# Reviewing a minibinder against a Pyricularia RlpA-like protein

A loop glycine, flanked by a valine and a cysteine, leaves a stretch of bare backbone at this site on the RlpA-like double-psi beta-barrel domain-containing protein from Pyricularia. The binder facing it is a helical minibinder of 64 residues.

Target sequence: MFERDKRLSVMTLAALATTALGSALPPRHTPPLSTRSTALHTGDITYFHPALGACGRTNGDDDLIGSLPQSFFDRYTPGGNPNLNSLCGTRVRVRRGDRHVDVEVVDRCVGCADGDIDISIGAFKHIADVGEGRVGGSWEQI

Starting binder: MIDEMSLEELRELYERFKEHPVVRPGDEAAAERLMAAIEEAETQQELAHLLRQLFQVSGLDYLQ

Computed backbone of the complex, before any changes:
């Protein structure tokens, strides 16, 4: 038979037992974390239908939000609580050709390769037709 | 929808997907990463989150 757990659709999905800091050494000595948004990430832009995200918030299709590749997102969650990830709530600019859309980071994208980004369907419509599904582009922190 | 399904129901949904996988051309690598993570998922929350992503890159919007 199967387990049922519908009550968990509420609340933070984040693990509760999280340390304030991650491991012994921060990944500090390469990019100053700062407000630098000079790194350009190039890859594929895709869309999704939002729900409860890794940052602990629930979003809908018309919200301008994004989901960053796990390889990048996880650098900022060394304590294991994704709700406390320092990327949560920050903004990124997603570009395709002469178009762009700015989105708020709310989620962690497991299906993404490095440099990809997955954005809400509402955000995607600013830079592509939905039927295109996956298009080339770039994104940067702003 | 997916968030309201039990862990067991989600696992059965995934097993049905595996019997007849539909993956859009170009999304195969994303689907492969998601399926690998799904095989390791242990909680309803993890599996629901991953299955939503899998169906999105498979072009299946029926569980949004």
């Amino acid at each position: 038979m199967f387990e049922r757990d519908k009550r968990l659709s509420v609340m933070t999905l984040a693990a509760l037992a999280t340390t304030a800091l991650g491991s012994a050494l921060p990944p500090r000595h390469t990019p100053p974390l700062s407000t630098r948004s000079t790194a350009l990430h190039t890859g594929d832009i895709t869309y999704f239908h939002p729900a409860l995200g890794a940052c602990g918030r629930t979003n809908g299709d018309d919200d301008l939000i994004g989901s960053l590749p796990q390889s990048f997102f996880d650098r900022y969650t060394p304590g294991g609580n994704p709700n406390l990830n320092s990327l949560c709530g920050t903004r990124v600019r997603v570009r395709r050709g002469d178009r762009h859309v700015d989105v708020e980071v709310v989620d962690r994208c497991v299906g993404c390769a490095d440099g990809d980004i997955d954005i809400s369907i509402g955000a995607f419509k600013h830079i592509a037709d939905v039927g295109e599904g996956r298009v080339g582009g770039s994104w940067e922190q702003i | 929808m997916i968030d309201e399904m039990s862990l067991e129901e989600l696992r059965e949904l995934y097993e049905r997907f595996k019997e007849h996988p539909v993956v859009r051309p170009g999304d195969e690598a994303a689907a492969e990463r998601l399926m690998a993570a799904i095989e390791e998922a242990e909680t309803q929350q993890e599996l629901a989150h991953l299955l939503r992503q899998l169906f999105q890159v498979s072009g299946l919007d029926y569980l949004q």

All structures and outcomes here are computed predictions, not laboratory measurements. Each design is built from and compared with the reference, meaning the best design so far. At the start, binder helix 2 lies against the target loop around that glycine, Gly111, while helix 3 reaches target Phe48, Ala51, Asp107, Arg108 and Val110.

## Gln56Phe

Gln56Phe, in helix 3, underperforms in silico. The glutamine rests against target Phe48, but with phenylalanine the binder cannot be placed reliably. Although aromatic rings often pair well, this one may be too bulky or too nonpolar for the spot.

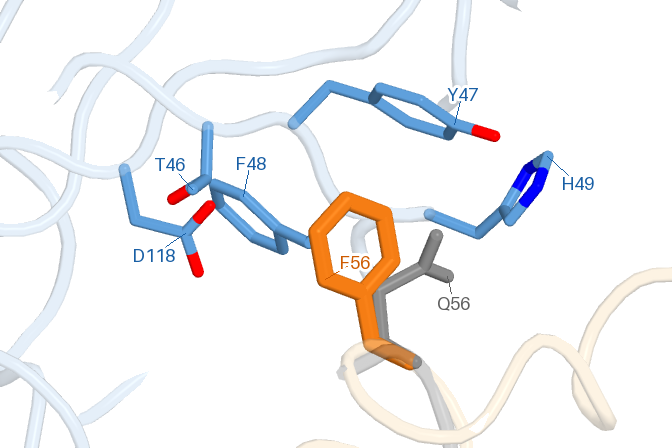
Gln56Phe overlaid on the reference pose, with the old side chain gray, the new one orange and target residues, including Tyr47, Phe48 and His49, blue. Each close-up shows one of several predicted models, with close polar atoms joined by dashes; the description keeps to bonds found in a majority of the models.

## Ser6Thr + Ala30Leu

Ser6Thr + Ala30Leu comes out far behind in the prediction, with no dependable binding mode. Binder Ser6 is a loop residue without lasting target contact, whereas Ala30 in helix 2 sits against target Gly111. Crowding by leucine is the likelier cause, though the changes are not separated.

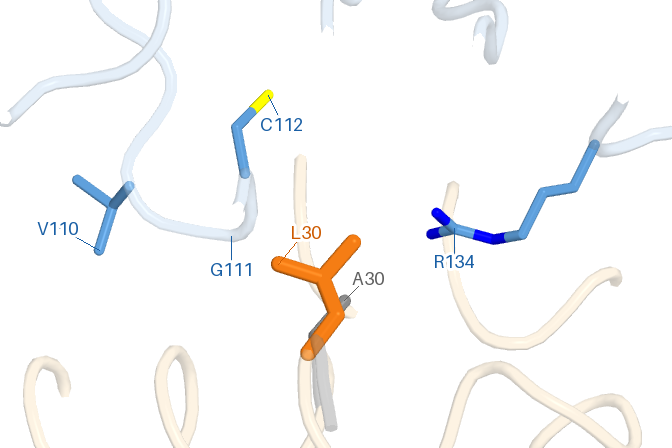
Ala30Leu overlaid on the reference pose near target Val110, Gly111, Cys112 and Arg134.

## Gln56Asn

The predicted effect of Gln56Asn is positive. The shorter amide keeps the contact with target Phe48 and adds a hydrogen bond to the backbone of target His49. The binder also shifts, gaining hydrogen bonds from its Arg24 to target Tyr47 and from its Arg52 to the backbone of target Leu52. A shorter side chain plausibly lets the helix settle better. This design becomes the reference.

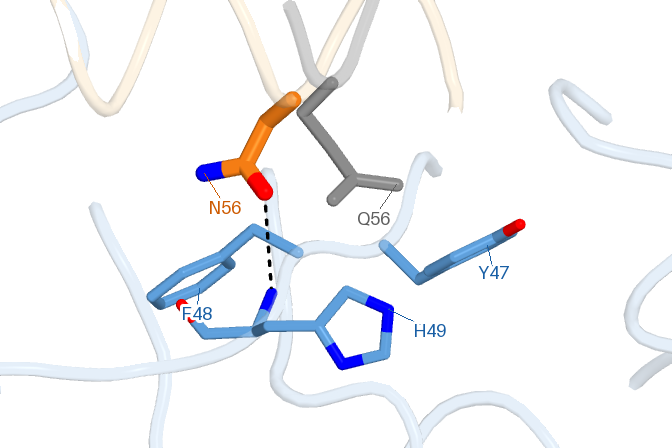
Gln56Asn beside target Tyr47, Phe48 and His49.

## Asp61Glu

Asp61Glu comes out about level in the prediction. The binder's loop aspartate only grazes target His49, while the longer glutamate leans on it and hydrogen-bonds to target Tyr47. The added contacts bring no evident benefit, and the reference stands.

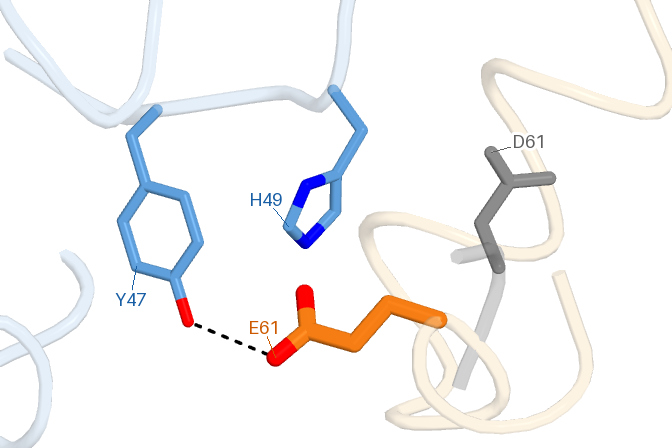
Asp61Glu beside target Tyr47 and His49.

## Asp27Gln + His49Gln

With Asp27Gln + His49Gln, the design is expected to be a much weaker binder. In the reference, binder loop residue Asp27 forms a salt bridge with target Arg134, and binder His49 in helix 3 hydrogen-bonds to target Asp107. With both replaced, the placement becomes uncertain, and this design alone cannot show which change is responsible.

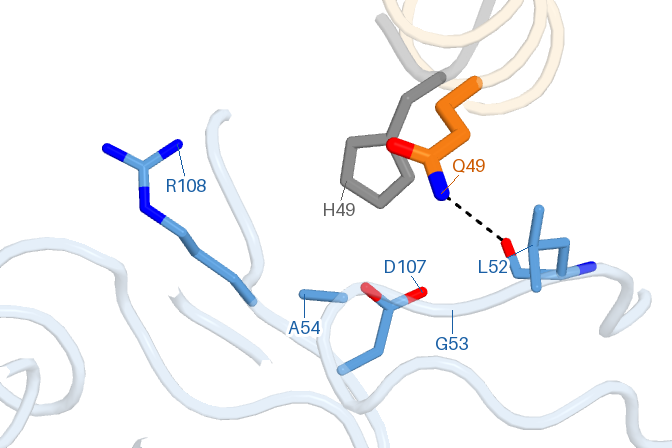
Binder His49Gln near target Leu52, Ala54, Asp107 and Arg108.

## Arg52Ala + Gln53Ile

Arg52Ala + Gln53Ile underperforms badly in silico and yields no trustworthy complex. In helix 3, Arg52 touches target Ala51 and bonds to the Leu52 backbone, while binder Gln53 hydrogen-bonds to the backbone of target Arg108 and Val110. Neither new side chain can form hydrogen bonds, so either loss could matter.

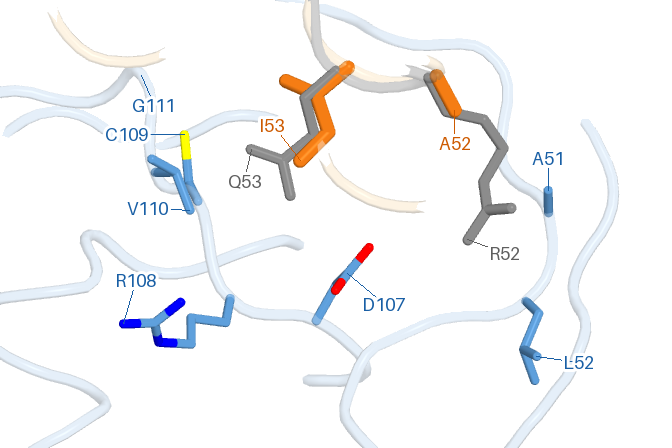
Arg52Ala + Gln53Ile overlaid on the reference pose near target Ala51, Leu52, Arg108 and Val110.

## Glu4Arg + Arg52Pro

The prediction puts Glu4Arg + Arg52Pro behind the reference. Binder loop position 4 has no persistent target contact before or after. Proline gives up the arginine's contacts with target Ala51 and Leu52, and the bond from binder Arg24 to target Tyr47 also disappears. Proline may distort helix 3, although the charge reversal could contribute too.

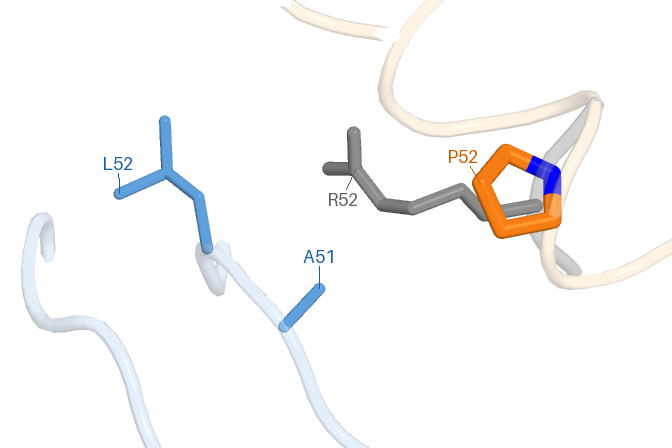
Arg52Pro beside target Ala51 and Leu52.

## Ala30Asn

Ala30Asn has a strongly negative predicted effect. Alanine's methyl group fits against target Gly111, whereas asparagine leaves the binder without a well-defined position. Glycine lets a helix approach very closely, which probably leaves no room for a larger, polar group.

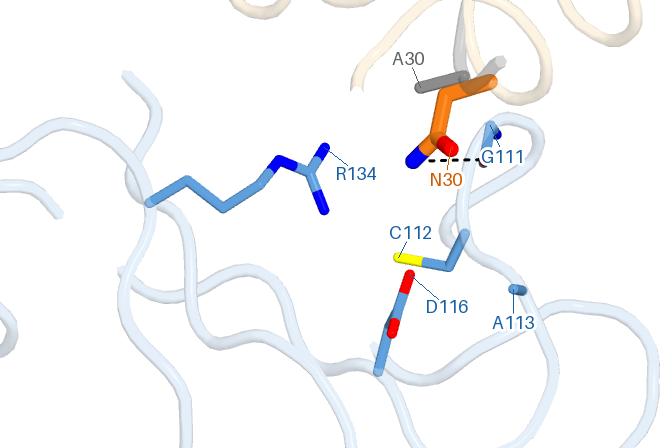
Ala30Asn near target Gly111, Cys112, Ala113, Asp116 and Arg134.

## Asp27Gln

On its own, Asp27Gln outperforms the reference in silico and is carried forward. The salt bridge to target Arg134 becomes a hydrogen bond from a neutral amide. The contacts do not explain the gain, though glutamine may have a better reach. The result points to His49Gln, and loss of the histidine's bond to target Asp107, as the likely problem in the earlier pair.

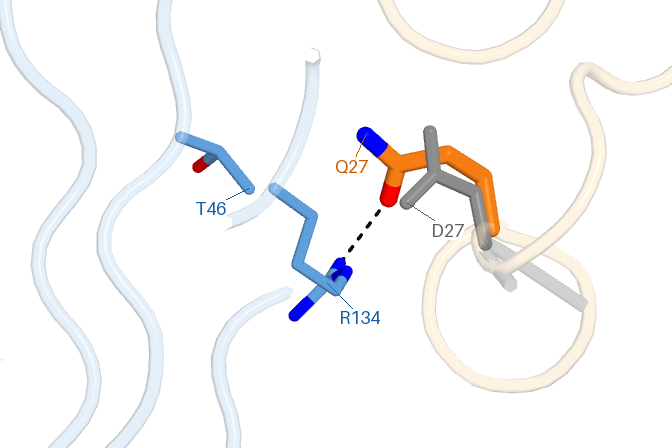
Asp27Gln beside target Thr46 and Arg134.

## Leu50Pro

Much weaker binding is expected from Leu50Pro. The leucine makes a hydrophobic contact with target Val110, and no reliable arrangement emerges with proline. Proline lacks both leucine's reach and the backbone NH that a helix needs, so it may damage helix 3 as well as the contact.

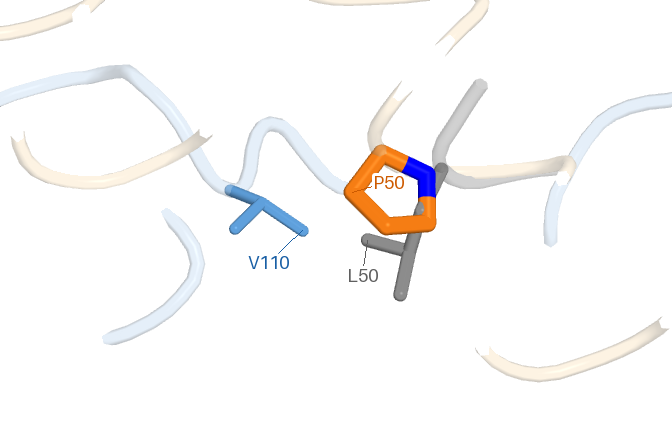
Leu50Pro beside target Val110.

## Ala30Thr

Ala30Thr falls far behind in the prediction. Where alanine lies against target Gly111, even the modestly larger, branched threonine leaves the docking unresolved. Leucine, asparagine and threonine differ in polarity but all exceed alanine in size, which suggests that space is the constraint.

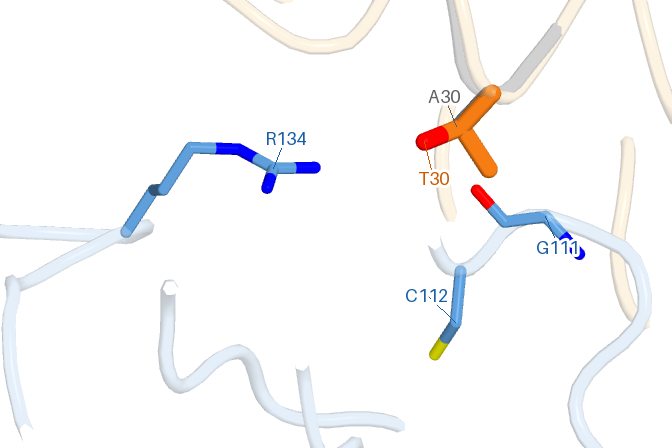
Ala30Thr overlaid on the reference pose near target Gly111, Cys112 and Arg134.

## Gln53Phe + Gln64Met

For Gln53Phe + Gln64Met, the predicted effect is sharply negative, and the modelled complex is unreliable. Phenylalanine cannot reproduce the hydrogen bonds from binder Gln53 to the backbone of target Arg108 and Val110. The binder's terminal Gln64 only brushes target His49, making position 53 the stronger suspect, though it is not tested alone.

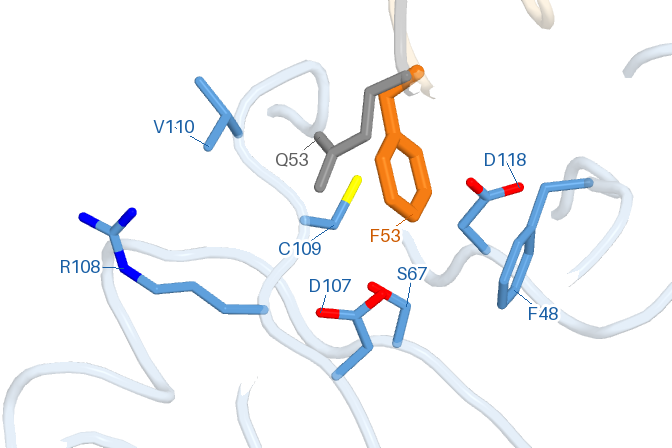
Gln53Phe overlaid on the reference pose near target Phe48, Asp107, Arg108, Cys109 and Val110.

## Ala37Leu

Ala37Leu underperforms by a wide margin in silico. This helix 2 alanine makes only glancing contact with target Val110. Leucine could in principle extend that hydrophobic contact, but the binder finds no convincing fit, perhaps because the extra bulk crowds the interface or its own helices.

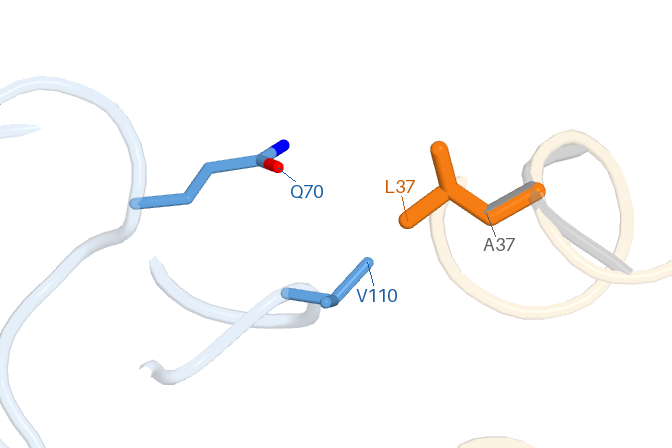
Ala37Leu overlaid on the reference pose near target Gln70 and Val110.

## Arg24Glu

Arg24Glu is expected to make a far weaker binder. The loop arginine hydrogen-bonds to target Tyr47, and with glutamate the binding mode is uncertain. The cause could be the lost bond or a wider effect of reversing the charge.

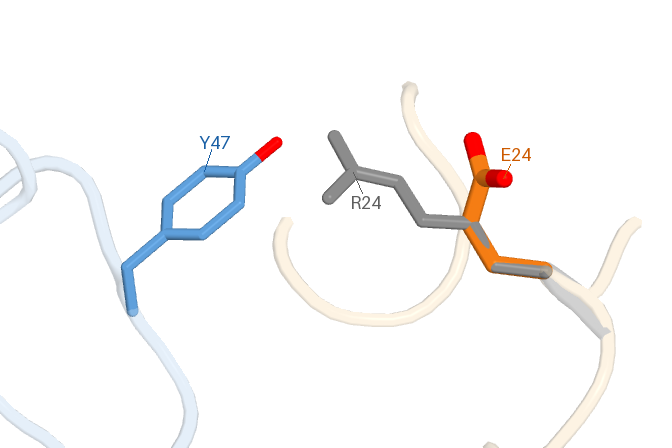
Arg24Glu overlaid on the reference pose beside target Tyr47.

## Asp3Gln + Asp61Glu

Asp3Gln + Asp61Glu comes out far ahead in the prediction and becomes the reference. Binder loop position 3, previously without stable contact, now rests on target Leu52. Binder Glu61 keeps the aspartate's packing against target His49 and adds a hydrogen bond to it. Binder Gln64 also engages, bonding to the backbone of target His49 and touching target Ala51.

Both ends of the chain now meet the target, which may explain the gain. Asp61Glu alone is neutral on an earlier reference, so the benefit could come from Asp3Gln or from the combination. The bond from binder Arg24 to target Tyr47 is lost here, suggesting that Arg24Glu suffers from more than that missing bond.

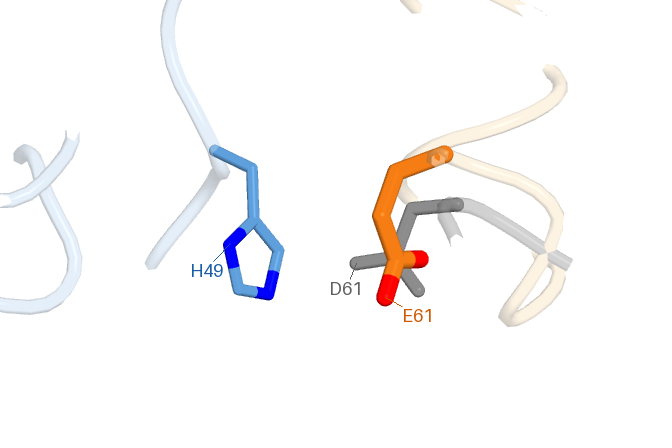
Asp61Glu beside target His49.

## Arg33Lys + Leu34Pro

The predicted effect of Arg33Lys + Leu34Pro is heavily negative, with no settled placement. In helix 2, Arg33 hydrogen-bonds to the backbone of target Gly111 and lies along Gly111, Cys112 and Ala113, while binder Leu34 covers target Val110 and Gly111. Lysine lacks arginine's broad, flat end, and proline probably disrupts the helix. Either could be responsible.

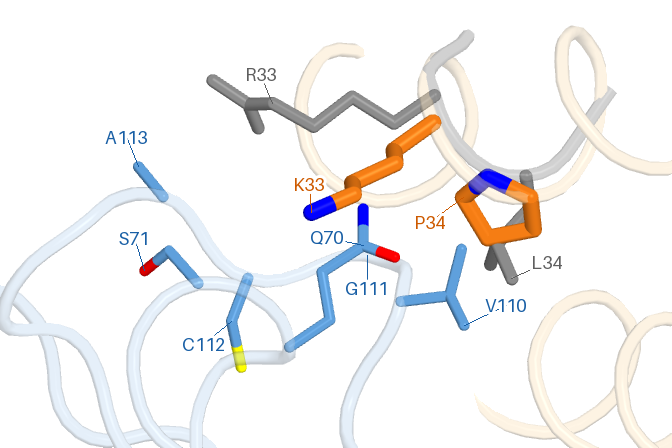
Arg33Lys + Leu34Pro overlaid on the reference pose near target Val110, Gly111, Cys112 and Ala113.

## Gln53Asn + Glu61Arg

Gln53Asn + Glu61Arg greatly underperforms in silico. Asparagine loses the glutamine's bonds to the backbone of target Arg108 and Val110, presumably because it is too short. Binder Arg61 retains the contacts with target His49 and adds a salt bridge to the target's own Asp61. Binder Arg24 returns to target Tyr47, but binder Gln64 loses its hold on target His49 and Ala51. The lost backbone bonds are a plausible cause, though neither change is isolated.

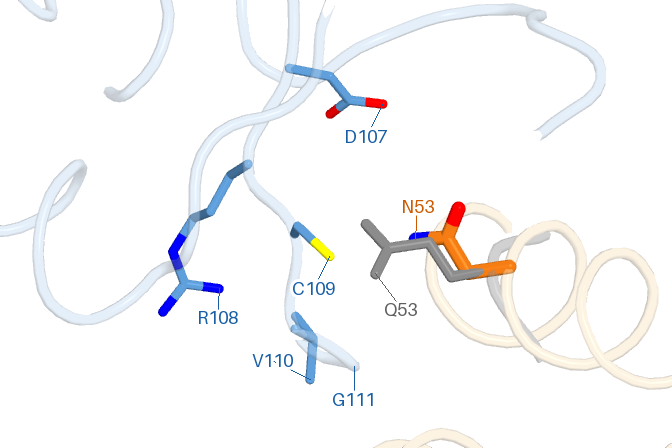
Gln53Asn near target Asp107, Arg108, Cys109, Val110 and Gly111.

## Asp3Gln + Asp27Gln + Gln56Asn + Asp61Glu

The best design overall carries Asp3Gln + Asp27Gln + Gln56Asn + Asp61Glu. It far outperforms the starting binder in silico, and its interface is predicted with confidence.

Final binder: MIQEMSLEELRELYERFKEHPVVRPGQEAAAERLMAAIEEAETQQELAHLLRQLFNVSGLEYLQ

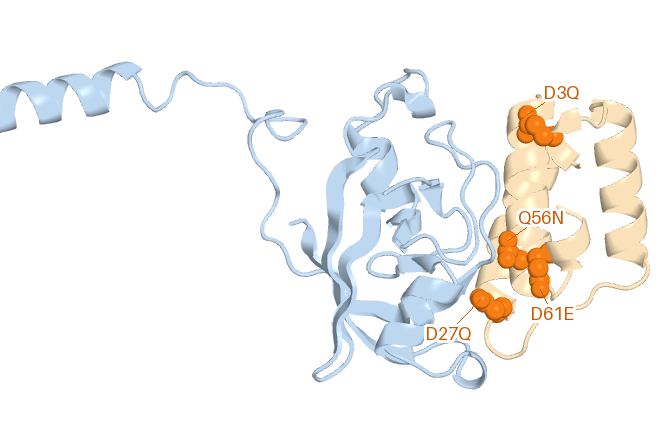
The final complex, with the target pale blue, the binder pale orange and the side chains changed from the start shown as orange spheres.

## What the predictions favor

The predictions favor close packing around target Val110 and Gly111, with leucines at binder positions 34 and 50, small alanines at 30 and 37, and Arg33 lying along the target loop. Helix 3 does best with polar side chains of matched length: histidine at 49 for target Asp107, glutamine at 53 for the backbone of target Arg108 and Val110, and the shorter asparagine at 56 for target Phe48 and the His49 backbone.

In the binder's loops, the favored set is Gln27 toward target Arg134, Gln3 against target Leu52, and Glu61 and Gln64 around target His49. The predictions argue against added bulk at binder positions 30 and 37, phenylalanine at 56 and glutamate at 24. They also disfavor proline in the contacting helices and replacement of binder His49 or Gln53, although much of that evidence comes from paired changes.